# Nanobody design against a putative pre-16S rRNA nuclease

Target, a putative pre-16S rRNA nuclease from Bacteria candidate phyla: MSSSNILALDVGEVRVGVARANNIARIAEPLSTLEVSETIYDDIKSLVEQHDCAVVVVGLPRNMRGEETAQSVRIRAFVGELKQALAVPIVFQDESLTSVKAEQSLQQRKTGYNKGDVDALAAVYILEDYLATSESK

Starting nanobody binder, numbered sequentially along its chain: EVQLVESGGGLVQAGESLRLSCAASGSLDGVVYFGWYRQPPGKQREGVAAITDDGDENYAESVKGRFAISKANAKNTVYLQMNSLRPEDTAVYYCKVYIRTNQYWGQGTQVTVSS

A model of the two together, with the target as the first chain:
């Protein structure tokens, strides 16, 4: 077993929140928030390469019945394009409540926050859930 | 306790084909993907191809259309079919398995393509 880095994405219409973890330390940290533009796939590719990531985890929301939503359909289309730019596989992680958890956590702060902070923290929660699942046998 | 054993490397002439095999053994529960990587002389290791547990394939741009990754699930074996080989494909080729959040590497097999 060797060390590997994991990148997690919270894919939104306007912004992509990014978090990173190492499989040994297993601490998810916010990395950045990217604007969705014509360069978004190359921007993500650059982060994967810069951080030597072994896998990309993308949050995939579902409704209360576990069904596809318009958001999840859009995310699948985004991943379809991103996959063509990356040399590492992309996997999905169920994120039904991560954006809500991120907003609630930031609202408890005494200082202000912006939308980018929410996106990056949502990506952290996606990655924390992914890491917790990997500890189960 | 995961072990990977690569085979099939060797010396070939440009334009020829080789097929690499990677036999995986040990605790293989939770495989996310298998991958092939290569380290050319004097360069860093780079990704070549990967196949997820559900069969989704990824390729480096430099090998698209020439290389094909596949797996035999019953044998826990992953293959890399390398066609139309070029001298630039000369490298030590490594098999990798990614299980949950951990990666495991084989010892590598040398591929040398002469002009």
């Amino acid at each position: 077993m060797s060390s590997s880095n994991i990148l997690a994405l919270d894919v939104g219409e306007v912004r992509v929140g990014v978090a990173r973890a190492n499989n040994i330390a297993r601490i998810a940290e916010p990395l950045s928030t990217l604007e969705v533009s014509e360069t978004i796939y190359d921007d993500i590719k650059s982060l994967v390469e810069q951080h030597d990531c072994a896998v990309v985890v993308v949050g995939l929301p579902r409704n209360m019945r576990g069904e596809e939503t318009a958001q999840s359909v859009r995310i699948r289309a985004f991943v379809g394009e991103l996959k063509q730019a990356l040399a590492v596989p992309i996997v999905f992680q169920d994120e039904s409540l991560t954006s809500v958890k991120a907003e609630q956590s930031l609202q408890q702060r005494k200082t202000g926050y912006n939308k980018g902070d929410v996106d990056a923290l949502a990506a952290v929660y996606i990655l924390e859930d992914y890491l917790a699942t990997s500890e189960s046998k | 306790e995961v072990q990977l054993v690569e085979s099939g490397g060797g010396l070939v002439q440009a334009g020829e084909s080789l097929r690499l095999s990677c036999a995986a053994s040990g605790s293989l529960d939770g495989v996310v993907y298998f991958g092939w990587y290569r380290q050319p002389p004097g360069k860093q290791r780079e990704g070549v191809a990967a196949i997820t547990d559900d069969g989704d394939e990824n390729y480096a741009e430099s090998v698209k259309g020439r290389f094909a990754i596949s797996k035999a699930n019953a044998k826990n074996t992953v293959y890399l079919q390398m066609n139309s080989l070029r001298p630039e494909d000369t490298a030590v080729y490594y098999c990798k398995v990614y299980i949950r959040t951990n990666q495991y590497w084989g010892q590598g097999t040398q591929v040398t393509v002469s002009s």

All structures and outcomes here are computed predictions that no experiment has verified.

## 1. Position 102

The mutant with tryptophan in place of the binder's Asn102 is predicted to bind less strongly. This CDR3 asparagine packs against target Met1 and hydrogen-bonds to target Asn23. The mutant cannot be placed reliably, so losing that bond is only a possible cause.

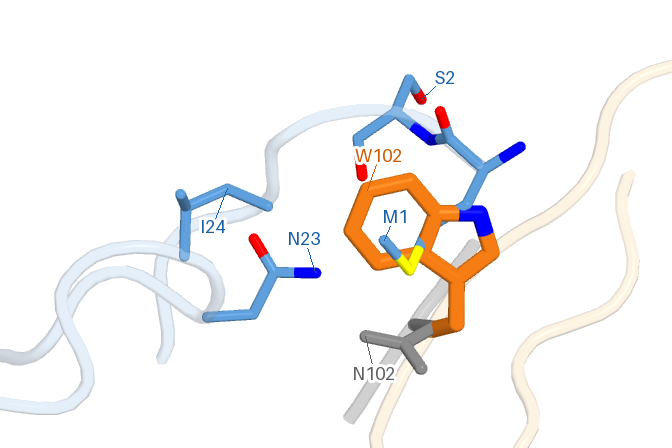
Tryptophan in place of Asn102, overlaid on the earlier pose near target Met1 and Asn23, with the old side chain gray, the new one orange and target residues blue. In every panel, a dashed line is a polar contact in that particular model; the text goes by what most predictions agree on, which may be fewer bonds.

## 2. Positions 58 and 104

Aspartate in place of Asn58 and threonine in place of Tyr104 are predicted to destabilize the complex. In CDR2, Asn58 only grazes target Lys83 and the Leu86–Pro89 loop, while CDR3's Tyr104 rests on target Met1. No dependable pose emerges, and neither mutation can be singled out.

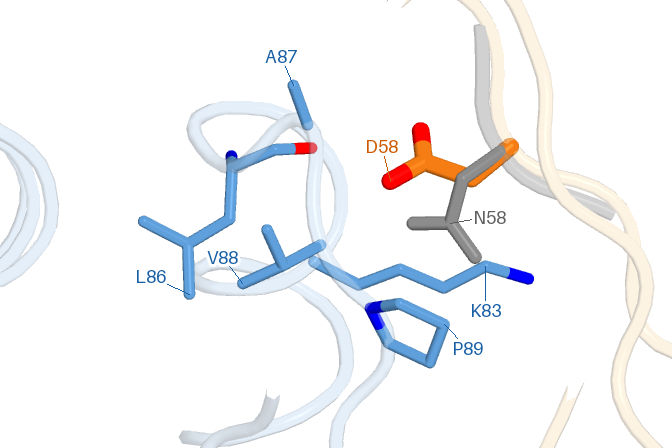
Aspartate in place of Asn58, overlaid on the earlier pose beside target Lys83 and Leu86–Pro89.

## 3. Position 101

With glutamine in place of Thr101, the mutant is predicted to underperform the incumbent, the best design so far. This CDR3 threonine packs against target Ile6, Tyr130 and Ser134, hydrogen-bonds to Arg26, and bonds through its backbone to Ser4 and Asn23. The mutant's placement is uncertain, leaving the loss unexplained.

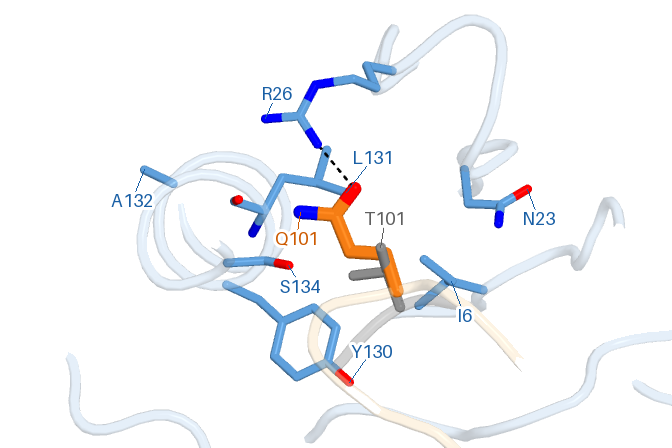
Glutamine in place of Thr101, near target Ile6, Arg26 and Tyr130.

## 4. Positions 32 and 98

Methionine in place of Val32 with valine in place of Tyr98 is a predicted setback. CDR1's Val32 skims target Val91 and Tyr130, whereas CDR3's Tyr98 packs on target Ala54 and Val55. Valine may be too short to cover that nonpolar patch, but paired mutations and an unreliable pose leave this open.

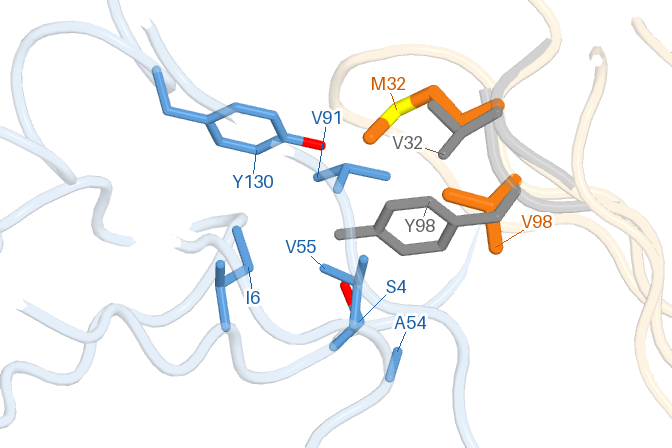
Methionine in place of Val32 and valine in place of Tyr98, overlaid on the earlier pose near target Ala54, Val55 and Val91.

## 5. Position 58

The mutant with tyrosine in place of Asn58 gains greatly in predicted affinity. Where asparagine hardly reaches the target, tyrosine packs against its Lys83, Ala87, Val88 and Pro89 and hydrogen-bonds to the Ile90 backbone. A ring with a polar tip seems well suited to this largely nonpolar loop and the strand beside it. Tyr58 is carried forward.

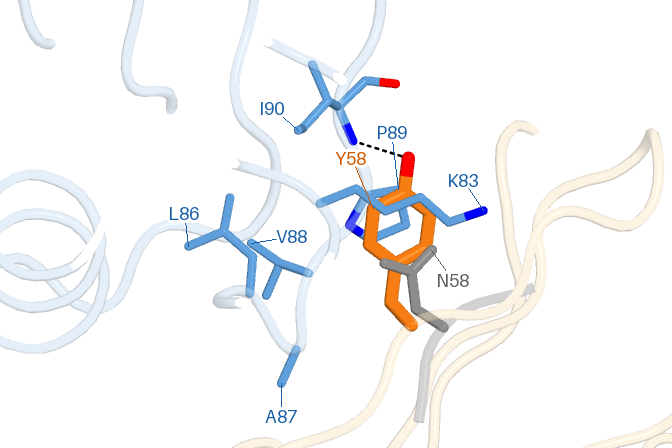
Tyrosine in place of Asn58, beside target Lys83 and Leu86–Ile90.

## 6. Positions 59 and 98

Isoleucine in place of Tyr59 and aspartate in place of Tyr98 are expected to weaken the complex severely. CDR2's Tyr59 only brushes target Leu86 and Ala87. A charge against target Ala54 and Val55, where the Tyr98 ring sits, is the likelier problem, though it is not tested alone and no credible pose results.

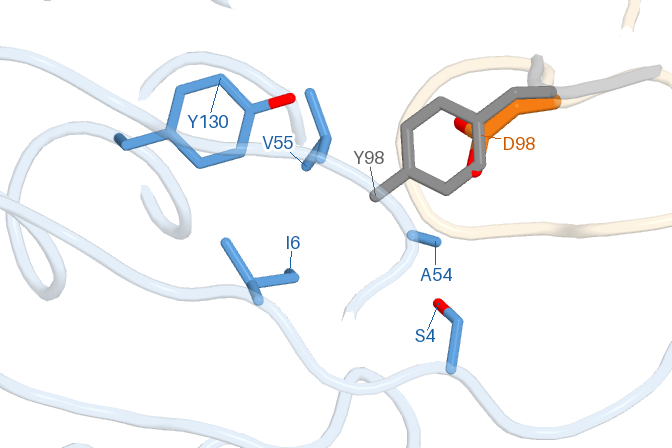
Aspartate in place of Tyr98, overlaid on the earlier pose near target Ala54 and Val55.

## 7. Position 100

The mutant with aspartate in place of Arg100 is predicted to bind more strongly. The incumbent's CDR3 arginine packs on target Ser136, while aspartate packs against the target's C-terminal Lys137 and forms a salt bridge with it. Reversing the charge plausibly complements that lysine. Asp100 joins Tyr58 in the incumbent.

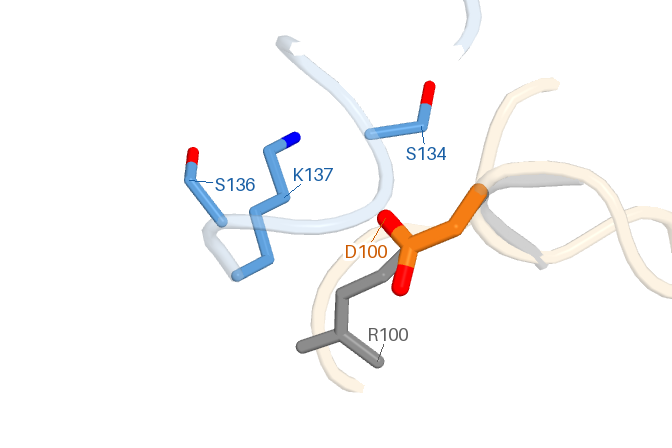
Aspartate in place of Arg100, near target Ser134, Ser136 and Lys137.

## 8. Positions 33 and 59

Serine in place of Tyr33 and arginine in place of Tyr59 are predicted to destabilize the complex greatly. CDR1's Tyr33 packs on target Ala54 and Pro89 and hydrogen-bonds to the Ala54 backbone. Serine keeps only the Pro89 contact, and binder Ala50 and Thr52 lose their hold on that proline. Arg59 stays as peripheral as the tyrosine, so suspicion falls mainly on position 33.

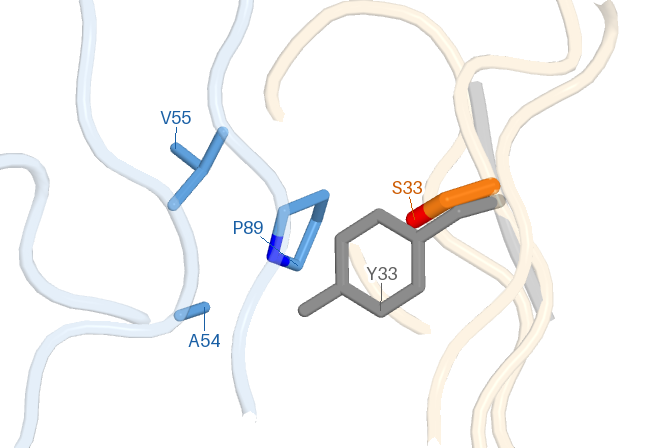
Serine in place of Tyr33, near target Ala54, Val55 and Pro89.

## 9. Positions 59 and 98

With serine in place of Tyr59 and tryptophan in place of Tyr98, the mutant is predicted to trail the incumbent. Ser59 remains marginal. Trp98 keeps target Ala54 and Val55, adds Ile6 and Asn23, and hydrogen-bonds to Tyr130. Despite further packing nearby, binder Thr101, Asn102 and Gln103 lose hydrogen bonds to target Ser4, Asn23 and Ser2, respectively. The larger ring may be displacing CDR3.

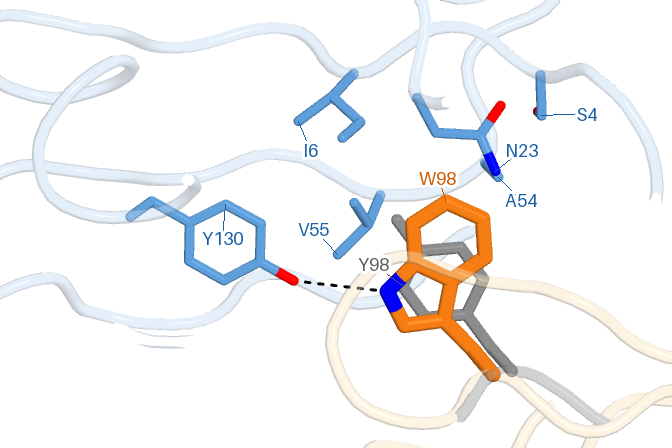
Tryptophan in place of Tyr98, among target Ile6, Ala54, Val55 and Tyr130.

## 10. Position 33

Leucine in place of Tyr33 is a major predicted setback. The binder adopts a different pose, with leucine on target Ile24 and Ala25 instead of Ala54 and Pro89. Its side chain cannot hydrogen-bond to the target's Ala54 backbone, which suggests that tyrosine's reach and hydroxyl help fix the binder's orientation.

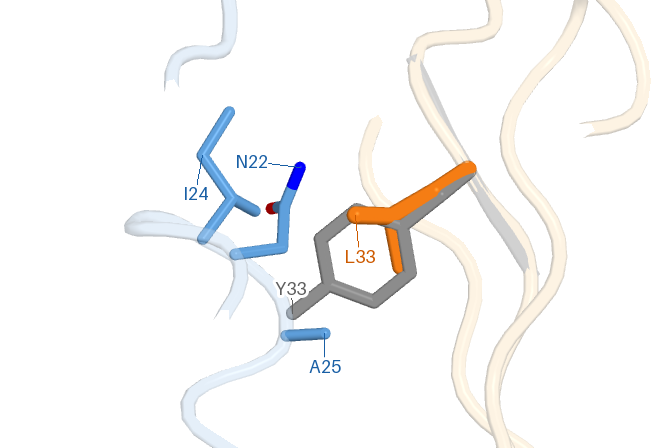
Leucine in place of Tyr33, with the old binder overlaid on the new pose near target Ile24 and Ala25.

## 11. Position 32

The mutant with tyrosine in place of Val32 loses much of its predicted affinity. Valine makes only glancing contact with target Val91, so there is little to lose directly. A bulky ring might crowd the interface or reshape CDR1, but there is no trustworthy pose to check.

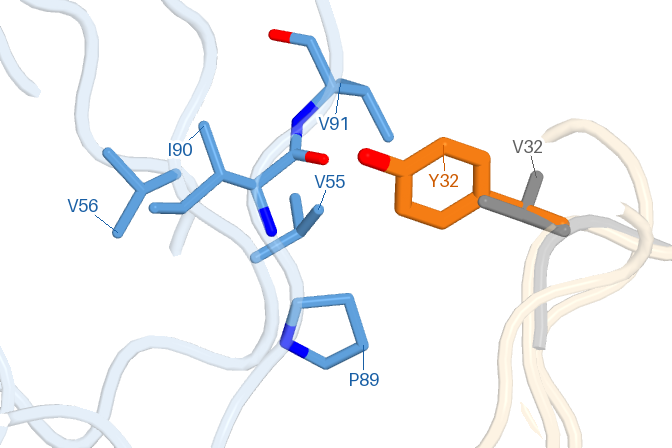
Tyrosine in place of Val32, overlaid on the earlier pose near target Val55, Pro89 and Val91.

## 12. Position 101

Glutamine in place of Thr101, now alongside Tyr58 and Asp100, is expected to leave the complex about as stable. Hydrogen bonds to target Ser4, Asn23 and Arg26 persist. Glutamine gives up target Ile6 but adds packing on Leu131 and Ser134 and a bond to the Tyr130 backbone, apparently an even trade. The contrast with mutant 3 suggests that its effect depends on the rest of the binder. Thr101 stays.

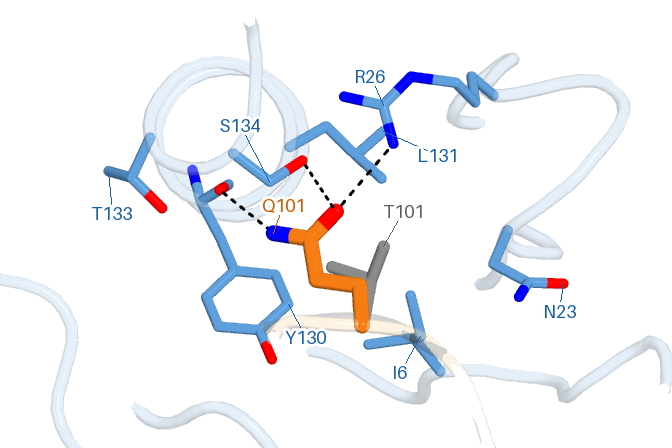
Glutamine in place of Thr101, near target Ile6, Tyr130, Leu131 and Ser134.

## 13. Position 58

The mutant with phenylalanine in place of Tyr58 is predicted to bind far less strongly. Only the hydroxyl is removed, yet the pose becomes unreliable. Tyrosine's hydrogen bond to the target's Ile90 backbone therefore seems important, beyond the ring's packing on the adjoining loop.

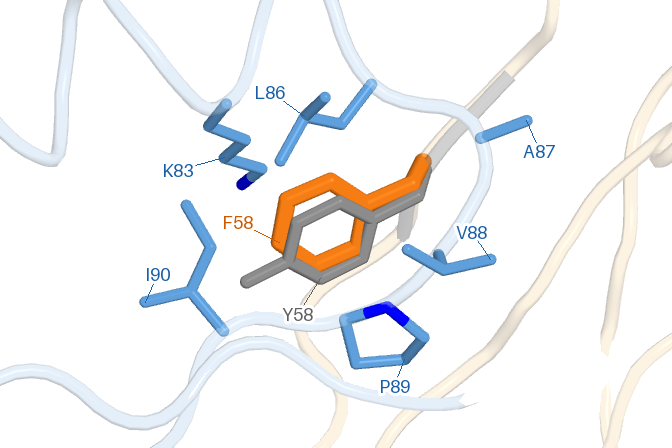
Phenylalanine in place of Tyr58, overlaid on the earlier pose beside target Pro89 and Ile90.

## 14. Position 59

Tryptophan in place of Tyr59 leaves the predicted stability essentially unchanged. Both rings just brush target Leu86 and Ala87, so the added bulk seems to find nothing to grip. Tyr59 is retained.

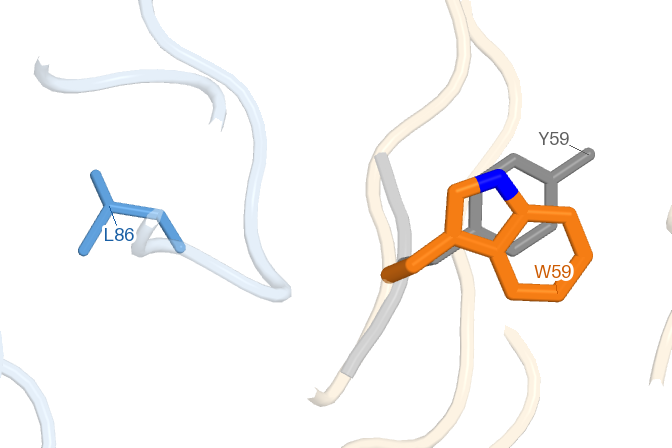
Tryptophan in place of Tyr59, near target Leu86.

## 15. Position 98

With tryptophan in place of Tyr98 as its only mutation, the mutant is predicted to underperform the incumbent. The ring again adds target Ile6, Asn23 and a hydrogen bond to Tyr130. Binder Thr101 gains packing on target Leu131 and Ser134 but loses Ile6 and its backbone bond to Ser4, while binder Tyr33 stops packing on target Ala54. As in mutant 9, the new contacts seem to come at the neighbors' expense.

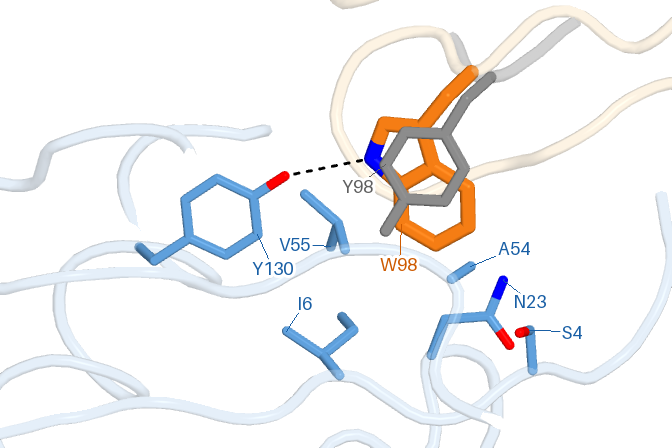
Tryptophan in place of Tyr98, among target Ser4, Ile6, Ala54 and Tyr130.

## 16. Positions 101 and 102

Glutamine in place of Thr101 with tryptophan in place of Asn102 is a predicted improvement. Gln101 keeps its backbone bonds to target Ser4 and Asn23. It trades target Ile6 and Arg26 for packing on Asn23, Leu131 and Ser134 and a bond to the Tyr130 backbone. Trp102 gives up the hydrogen bond to target Asn23 but spreads across Met1, Ser2, Ser3 and Ile24. Binder Tyr98 and Asp100 also gain hydrogen bonds, to target Ser4 and Ser134 respectively.

Glutamine alone is neutral in this incumbent, so the gain probably needs tryptophan's broad surface. Tryptophan alone is tested only in the starting design, where it fares worse, so it may depend on glutamine or on the earlier mutations. Both are kept.

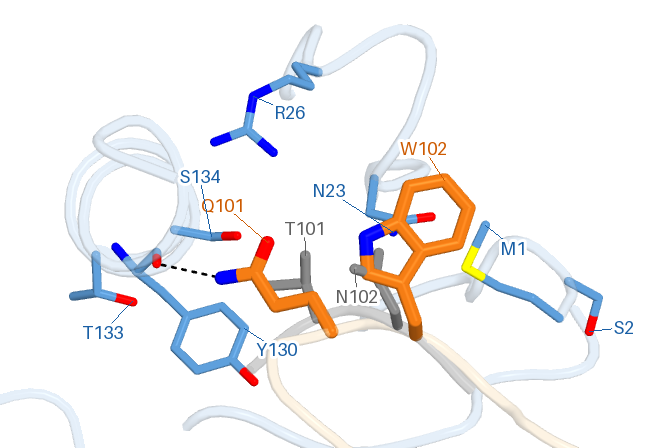
Glutamine in place of Thr101 and tryptophan in place of Asn102, near target Met1, Asn23, Tyr130 and Ser134.

## What the predictions favor

The best design carries Tyr58, Asp100, Gln101 and Trp102. It has a confidently modelled interface and is predicted to bind far better than the starting nanobody.

Final sequence: EVQLVESGGGLVQAGESLRLSCAASGSLDGVVYFGWYRQPPGKQREGVAAITDDGDEYYAESVKGRFAISKANAKNTVYLQMNSLRPEDTAVYYCKVYIDQWQYWGQGTQVTVSS

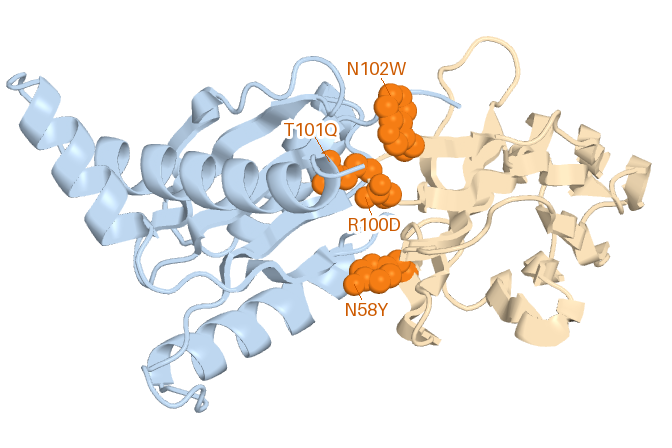
The final complex, with the target pale blue, the binder pale orange and the mutated side chains as orange spheres.

The predictions favor tyrosines at binder positions 33 and 58, each packing on target Pro89 and hydrogen-bonding to the target's backbone, at Ala54 and Ile90 respectively. Binder Ala50 and Thr52 also cover that proline, and Asp56 pairs with target Lys83.

In CDR3, they favor tyrosine at 98 over target Ala54 and Val55, and an acid at 100 facing target Lys137. Glutamine at 101 against the target's Tyr130–Ser134 helix works together with tryptophan at 102 on its N-terminus, with CDR3's backbone bonds to target Ser2, Ser4 and Asn23 preserved.

They disfavor removing the hydroxyl at binder position 58, replacing Tyr33 with leucine or probably serine, and enlarging Val32 to tyrosine or Tyr98 to tryptophan. Small or charged residues at 98 look unpromising, though they are tested only in pairs, and position 59 appears to offer little to gain.